# Side-chain recognition between a minibinder and a DjlA N-terminal domain-containing protein

Target, a co-chaperone DjlA N-terminal domain-containing protein from Myxococcota: MSLANLVPAGVKPSTEQSDVLLELAYLATAVDGRLDDEELAAFKLLVGRLHGKAPSDSAVDALLDRFAGNVEHAEISERVQKLAPALPEGLRPLAFKLAVGLGVADLDASEEESDLQVVLAEALGLDEDRVDELTAEVFASLDAGEES

Starting minibinder, 93 residues: SKKTKFSKEEIEKMIEELEKILKRLENNDDIDDLVDEIEDALKEIIKALIDKRVKNIIRWLYKLFERAADTKNRRMLIIIVRVVIKILKKLLQ

Co-folded model of the target and the binder:
Amino acid sequence: MSLANLVPAGVKPSTEQSDVLLELAYLATAVDGRLDDEELAAFKLLVGRLHGKAPSDSAVDALLDRFAGNVEHAEISERVQKLAPALPEGLRPLAFKLAVGLGVADLDASEEESDLQVVLAEALGLDEDRVDELTAEVFASLDAGEES
Amino acid sequence: SKKTKFSKEEIEKMIEELEKILKRLENNDDIDDLVDEIEDALKEIIKALIDKRVKNIIRWLYKLFERAADTKNRRMLIIIVRVVIKILKKLLQ
């Protein structure tokens, strides 16, 4: 639920751009090509927000099957480096926030996930100050969603 | 099994200390004094954590903390402290 707040109301990527955003978030987070149940639920909401309508389960499965089929585990960094420059500069901050947000939703992260976030930031052309600001926005979103 | 060398009482004390720091941050107290206290707390937490996944998140937050301290970014310091408190509360469960 808190990840939905990361997509600004006025941002409407094309279907192709939305799928790049989703694949980058998947690649930065999916260990062994899988999302856990919490990550999958967050991913479904994100697909709905970016596509403008709630997806069917079969549509989500098809997206994930396609993303998993695009790359072997050992090639994830290379795939990220290919995909990230395809995004226009205006969407690159959003791509980073979605990937970080999906990966830290349960307040832990593997070392591999943390390393991929560094690769992603570099591939998106984000400097350290921008990365810090965007990361803080993601953590702030998680804090706001924890309202009692 | 064991995620931290801290006892539950030590985690609760750390949470209490960080909540006091948070209130001082929100009260516009001088950042220089608070930075030293936050740094000491984060280093102690990192040293005590056993679980690598939780330790990785705290190390990421420490890196953000260093930049926020260097630029005196109060908003970012508040966010960092709040998230650290959430992580510590999760460890109590």

The target site combined nonpolar side chains (Val104, Leu107, Ala136, Phe139, Ala140) with acidic ones (Asp108, Glu113, Glu128, Asp129, Asp132, Asp143). The binder addressed it with its third and fourth helices, the third also meeting the target loop running from Asp106 to Ser110. All complexes were modeled, and the binding outcomes drawn from them are predictions rather than measurements. Each variant was compared with the parent sequence, the best design up to that point.

1. Arg53Tyr lowered predicted affinity. In helix 3 of the binder, Arg53 had lain against the target loop, hydrogen-bonding backbone to backbone with Ala109 and forming salt bridges with Asp108 and Glu113. The variant could not be placed reliably, but the loss of positive charge beside these carboxylates was a likely cause.

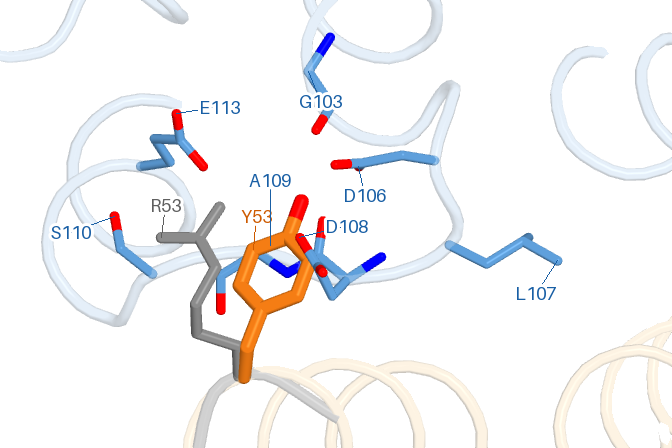
Arg53Tyr overlaid on the parent pose near target Asp108 and Glu113, with the old side chain gray, the new one orange and target residues blue. Here and below, any dashes link polar atoms that lie close in one sampled model; the description keeps to bonds found in a majority of the models.

2. Arg82Lys left predicted affinity about the same. The binder's Arg82, in helix 4, had paired with target Asp143, whereas lysine found no lasting partner. That salt bridge appeared dispensable, and the parent sequence was kept.

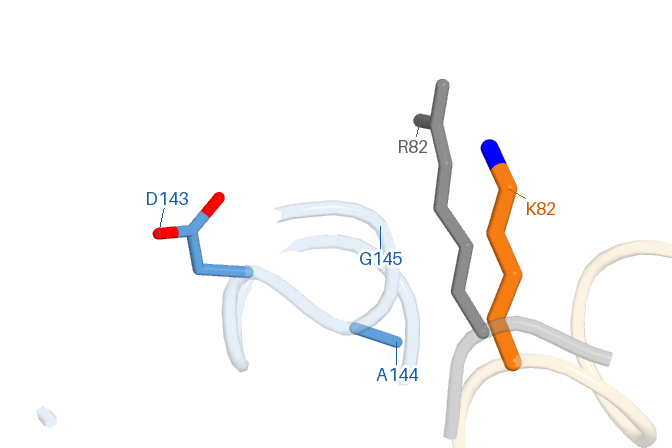
Arg82Lys beside target Asp143.

3. Lys52Gly + Trp60Tyr + Leu64Phe was expected to be a much weaker binder. Lys52 had only grazed target Ala109, but Trp60 and Leu64 had both rested on target Thr135 and Phe139. Reshaping that contact may have spoiled the fit, and glycine may have loosened helix 3. The model was too uncertain to separate these effects.

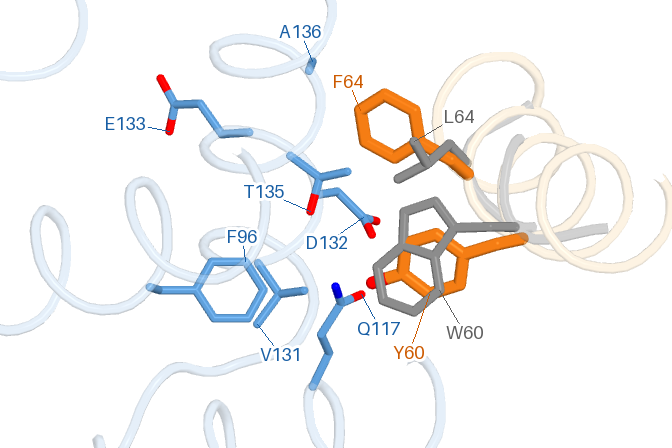
Trp60Tyr and Leu64Phe overlaid on the parent pose near target Gln117, Asp132 and Thr135.

4. Lys86Arg made little difference to predicted affinity and was not adopted. In helix 4, arginine gave up lysine's salt bridge and hydrogen bond with target Asp143. It kept contact with target Glu146, reached Leu107 and hydrogen-bonded to the Leu142 backbone, apparently an even trade.

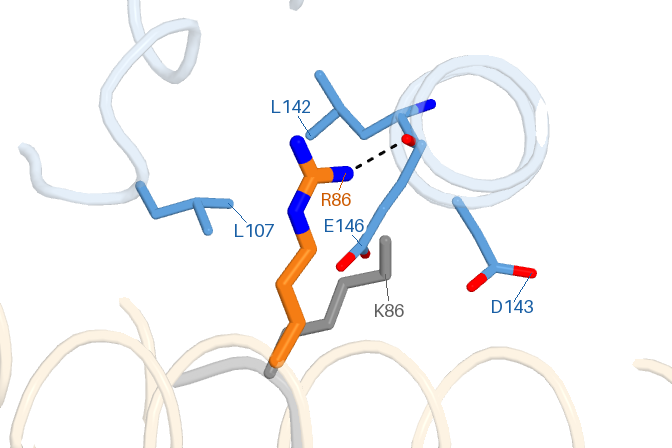
Lys86Arg among target Leu107, Leu142, Asp143 and Glu146.

5. Ile57Ala + Arg67Lys + Ile87Ala brought a large predicted loss. The binder's Ile57 had fitted against target Val104, Asp108 and Ala109, and its Ile87 against Leu107, while Arg67 had paired with target Glu128, Asp129 and Asp132. No dependable pose emerged. The alanines removed nonpolar bulk and lysine kept the charge, but no single substitution could be blamed.

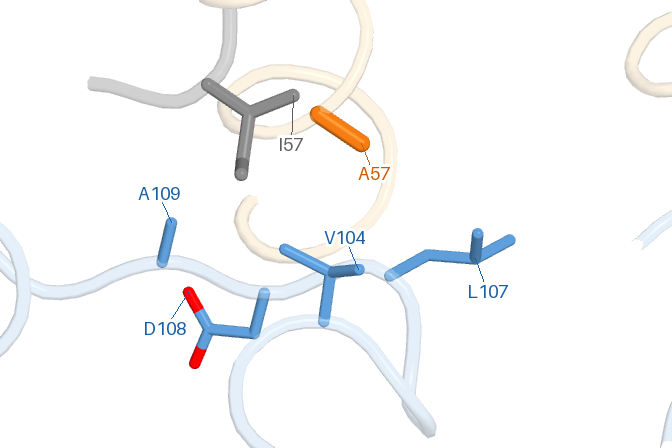
Ile57Ala near target Val104, Leu107 and Ala109.

6. With Ile57Asp, predicted affinity was far lower. The modeled binder had no well-defined position. A carboxylate in place of isoleucine probably both removed hydrophobic contact with target Val104 and Ala109 and brought like charge close to Asp108.

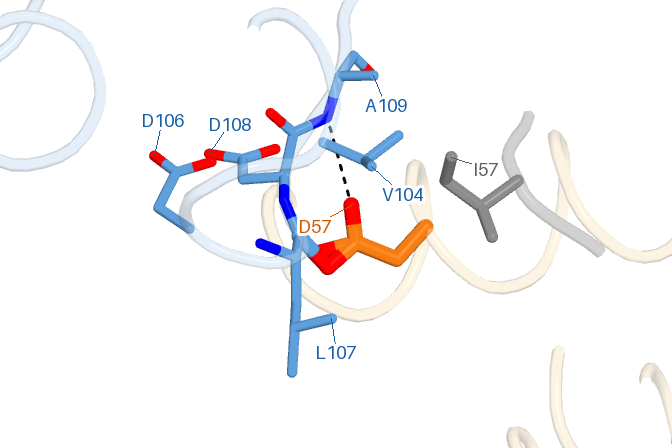
Ile57Asp near target Val104 and Asp108.

7. Val83Ile gave a predicted gain and entered the parent sequence. Both side chains touched target Phe139 from helix 4, and the extra methylene may have filled the space beside the ring more completely. Elsewhere, binder Lys63 acquired salt bridges with target Glu128 and Asp132, so part of the benefit may have been indirect.

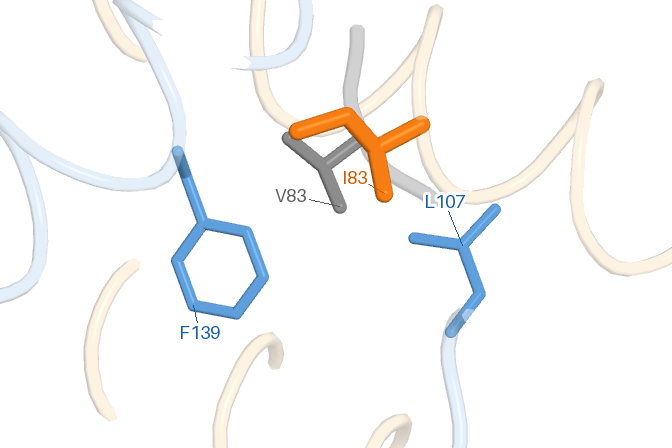
Val83Ile beside target Phe139 and Leu107.

8. Ile79Phe sharply reduced predicted affinity. The binder's Ile79, in helix 4, had sat against target Ala140. An alanine lets a partner helix approach closely, and a rigid ring may have been too large for the gap, although the model was too unsettled to confirm this.

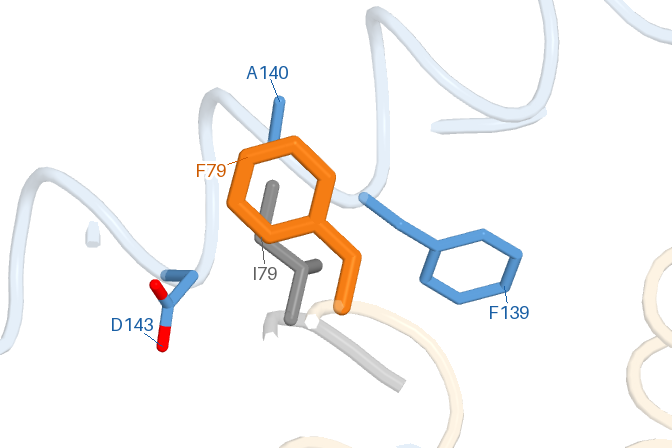
Ile79Phe facing target Phe139, Ala140 and Asp143.

9. A large predicted loss followed Leu64Ala + Arg67His + Arg75Phe, which yielded no trustworthy pose. Binder Arg75 had lacked a regular partner. Leu64, however, had covered target Asp132, Thr135 and Phe139, and Arg67 had paired with Asp129 and Asp132. Alanine offers less surface and histidine is mostly uncharged, so packing, charge pairing or both may have suffered.

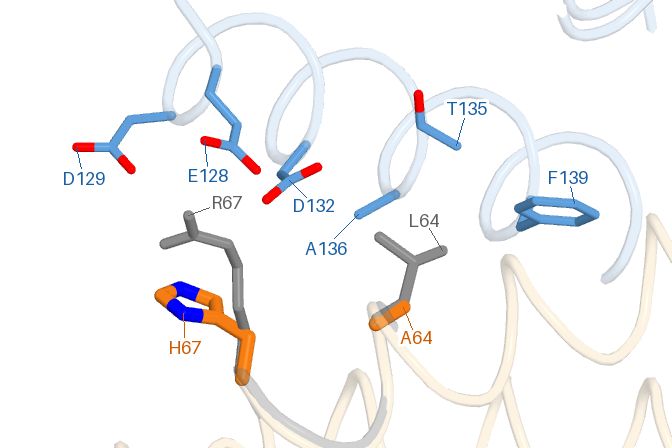
Arg67His and Leu64Ala overlaid on the parent pose near target Asp129, Asp132 and Phe139.

10. Ile79His was expected to bind much more weakly. Like phenylalanine, histidine put a flat ring where isoleucine had met target Ala140, and the binding geometry was again unresolved. Similar outcomes from a polar and a nonpolar ring suggested that shape was the difficulty.

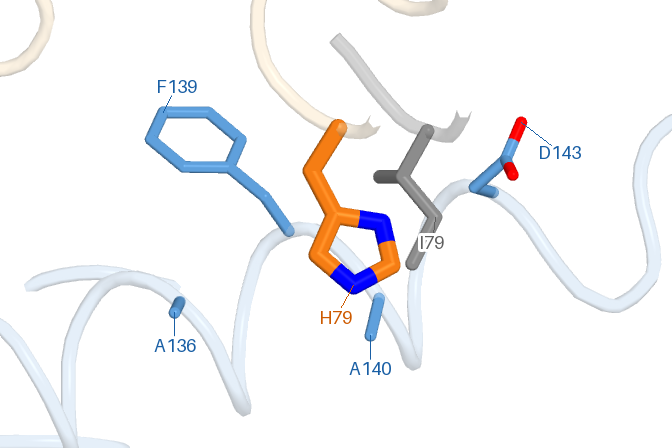
Ile79His near target Ala136, Phe139 and Ala140.

11. For Ile57Thr + Leu61Tyr + Arg67Gln, predicted affinity fell steeply. All lay in helix 3. Threonine added polarity against target Val104 and Leu107, tyrosine added bulk where leucine had met Phe139, and glutamine removed the charge facing Asp129 and Asp132. Any of these could have contributed, and no firm pose distinguished them.

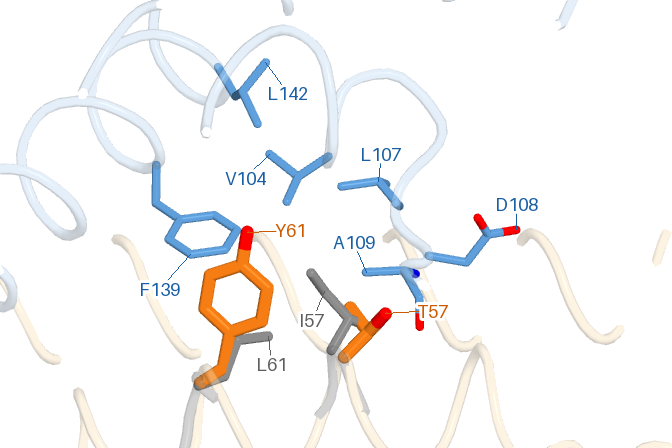
Ile57Thr and Leu61Tyr overlaid on the parent pose near target Val104, Leu107 and Phe139.

12. Arg75Ala + Met76Phe + Lys86Arg was expected to be a stronger binder and became the parent sequence. Binder position 75 remained without steady contact, and Phe76 took over methionine's place on target Ala136. Arg86 exchanged a salt bridge with target Asp143 for one with Glu146 and added packing on Leu107 and Leu142. Binder Lys90 also paired with target Glu38, while binder Leu64 lost contact with Asp132. Since Lys86Arg alone had been neutral in an earlier background, the gain may have required the other substitutions.

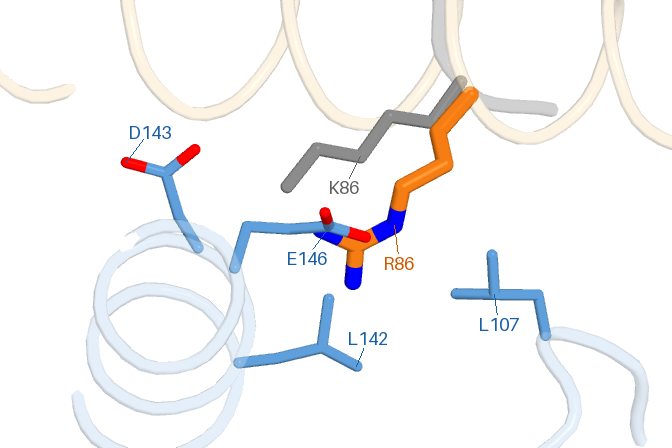
Lys86Arg among target Leu107, Leu142, Asp143 and Glu146.

13. Phe76Asn + Ile79Val + Ile87Tyr had much lower predicted affinity and no convincing pose. Asparagine replaced the ring on target Ala136 with a small polar group, valine shortened the side chain at Ala140 and Asp143, and tyrosine enlarged the one at Leu107. Their separate effects could not be read from this variant.

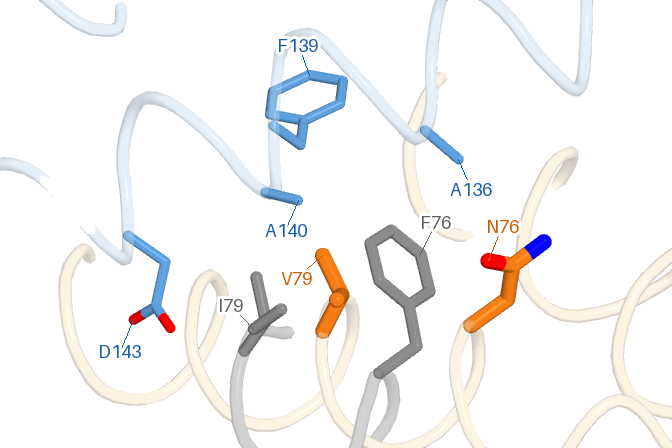
Ile79Val and Phe76Asn facing target Ala136, Phe139 and Ala140.

14. Ile79Val alone raised predicted affinity and was carried forward. Valine preserved the contacts with target Ala140 and Asp143, and binder Leu64 regained target Asp132. The smaller side chain may have let the helices seat better, consistent with the losses seen for rings here. The preceding loss therefore probably involved Phe76Asn, Ile87Tyr or both.

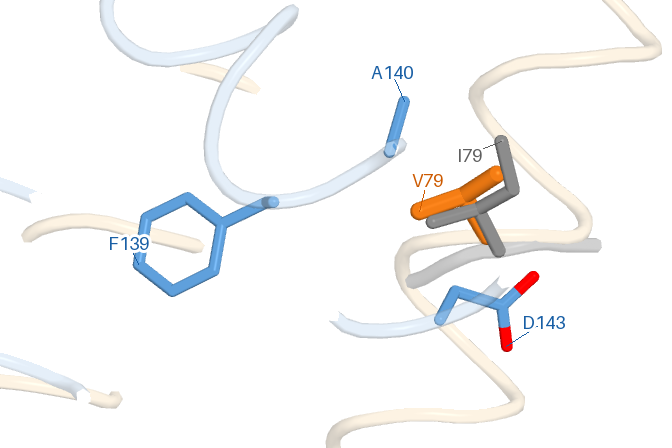
Ile79Val beside target Ala140 and Asp143.

15. Thr71Leu produced a large predicted loss. The binder's Thr71, in helix 3, had made no persistent contact with the target, and the variant's placement was uncertain. The contacts did not explain this result.

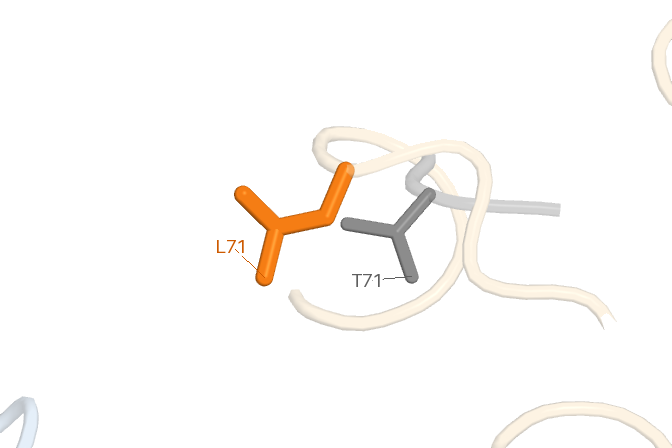
Thr71Leu, with no target residue close enough to be drawn.

16. Predicted affinity was higher with Trp60Met, which joined the parent sequence. Methionine kept tryptophan's contacts with target Val104 and Phe139 but gave up Val100 and Gln117. Nearby, binder Asn56 gained hydrogen bonds to target Ser114 and the Ser110 backbone. A slimmer, flexible side chain may have allowed helix 3 to settle against the loop.

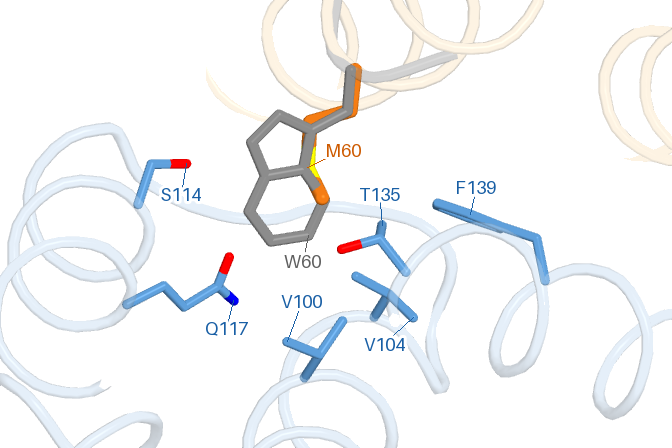
Trp60Met among target Val100, Val104, Gln117 and Phe139.

17. Lys63Arg left predicted affinity essentially unchanged. In helix 3, arginine retained lysine's salt bridge with target Asp132 but lost the one with Glu128. Either cation seemed adequate by this acidic patch, and lysine stayed.

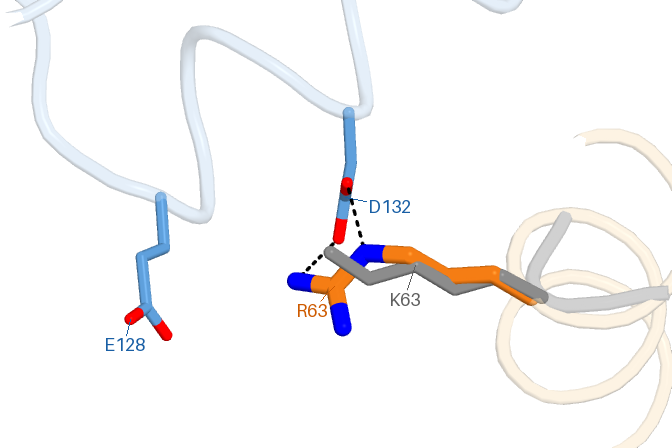
Lys63Arg beside target Glu128 and Asp132.

The best design was the variant from paragraph 16, which carried Trp60Met + Arg75Ala + Met76Phe + Ile79Val + Val83Ile + Lys86Arg. Its interface was modeled with confidence, and its predicted affinity was far higher than that of the starting design.

Final sequence: SKKTKFSKEEIEKMIEELEKILKRLENNDDIDDLVDEIEDALKEIIKALIDKRVKNIIRMLYKLFERAADTKNRAFLIVIVRIVIRILKKLLQ

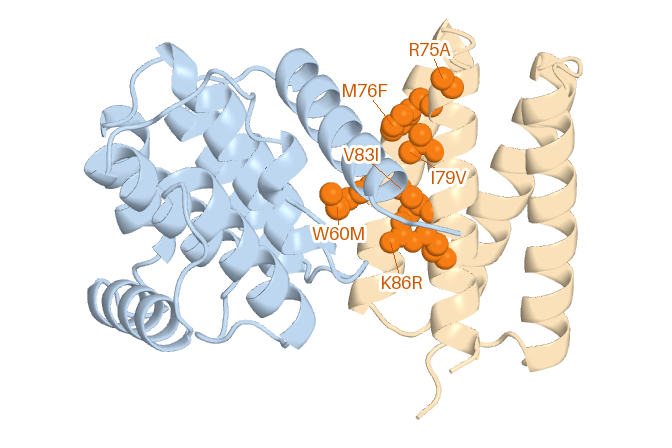
The final complex, with the target pale blue, the binder pale orange and side chains that differ from the start as orange spheres.

The predictions favored a closely fitted nonpolar center. Binder Met60, Leu61, Leu64 and Ile83 gathered on target Phe139, while Ile57 and Ile87 met target Leu107, with Ile57 also covering Val104. Size preferences were local: flexible methionine outdid tryptophan at 60, isoleucine outdid valine at 83, and valine outdid isoleucine at 79, opposite target Ala140. Phenylalanine was accommodated at 76, over target Ala136.

Around this center, the favored design set cations against the target's acids: Arg53 at Asp108 and Glu113, Lys63 at Glu128 and Asp132, and Arg67 at Asp129 and Asp132. Binder Asn56 supplied hydrogen bonds at the target loop, and positions 63, 82 and 86 tolerated either lysine or arginine.

The predictions argued against tyrosine at binder position 53, aspartate at 57, rings at 79 and leucine at 71. Replacing Leu61, Leu64, Arg67 or Ile87 also looked unfavorable, although these were changed only in combinations.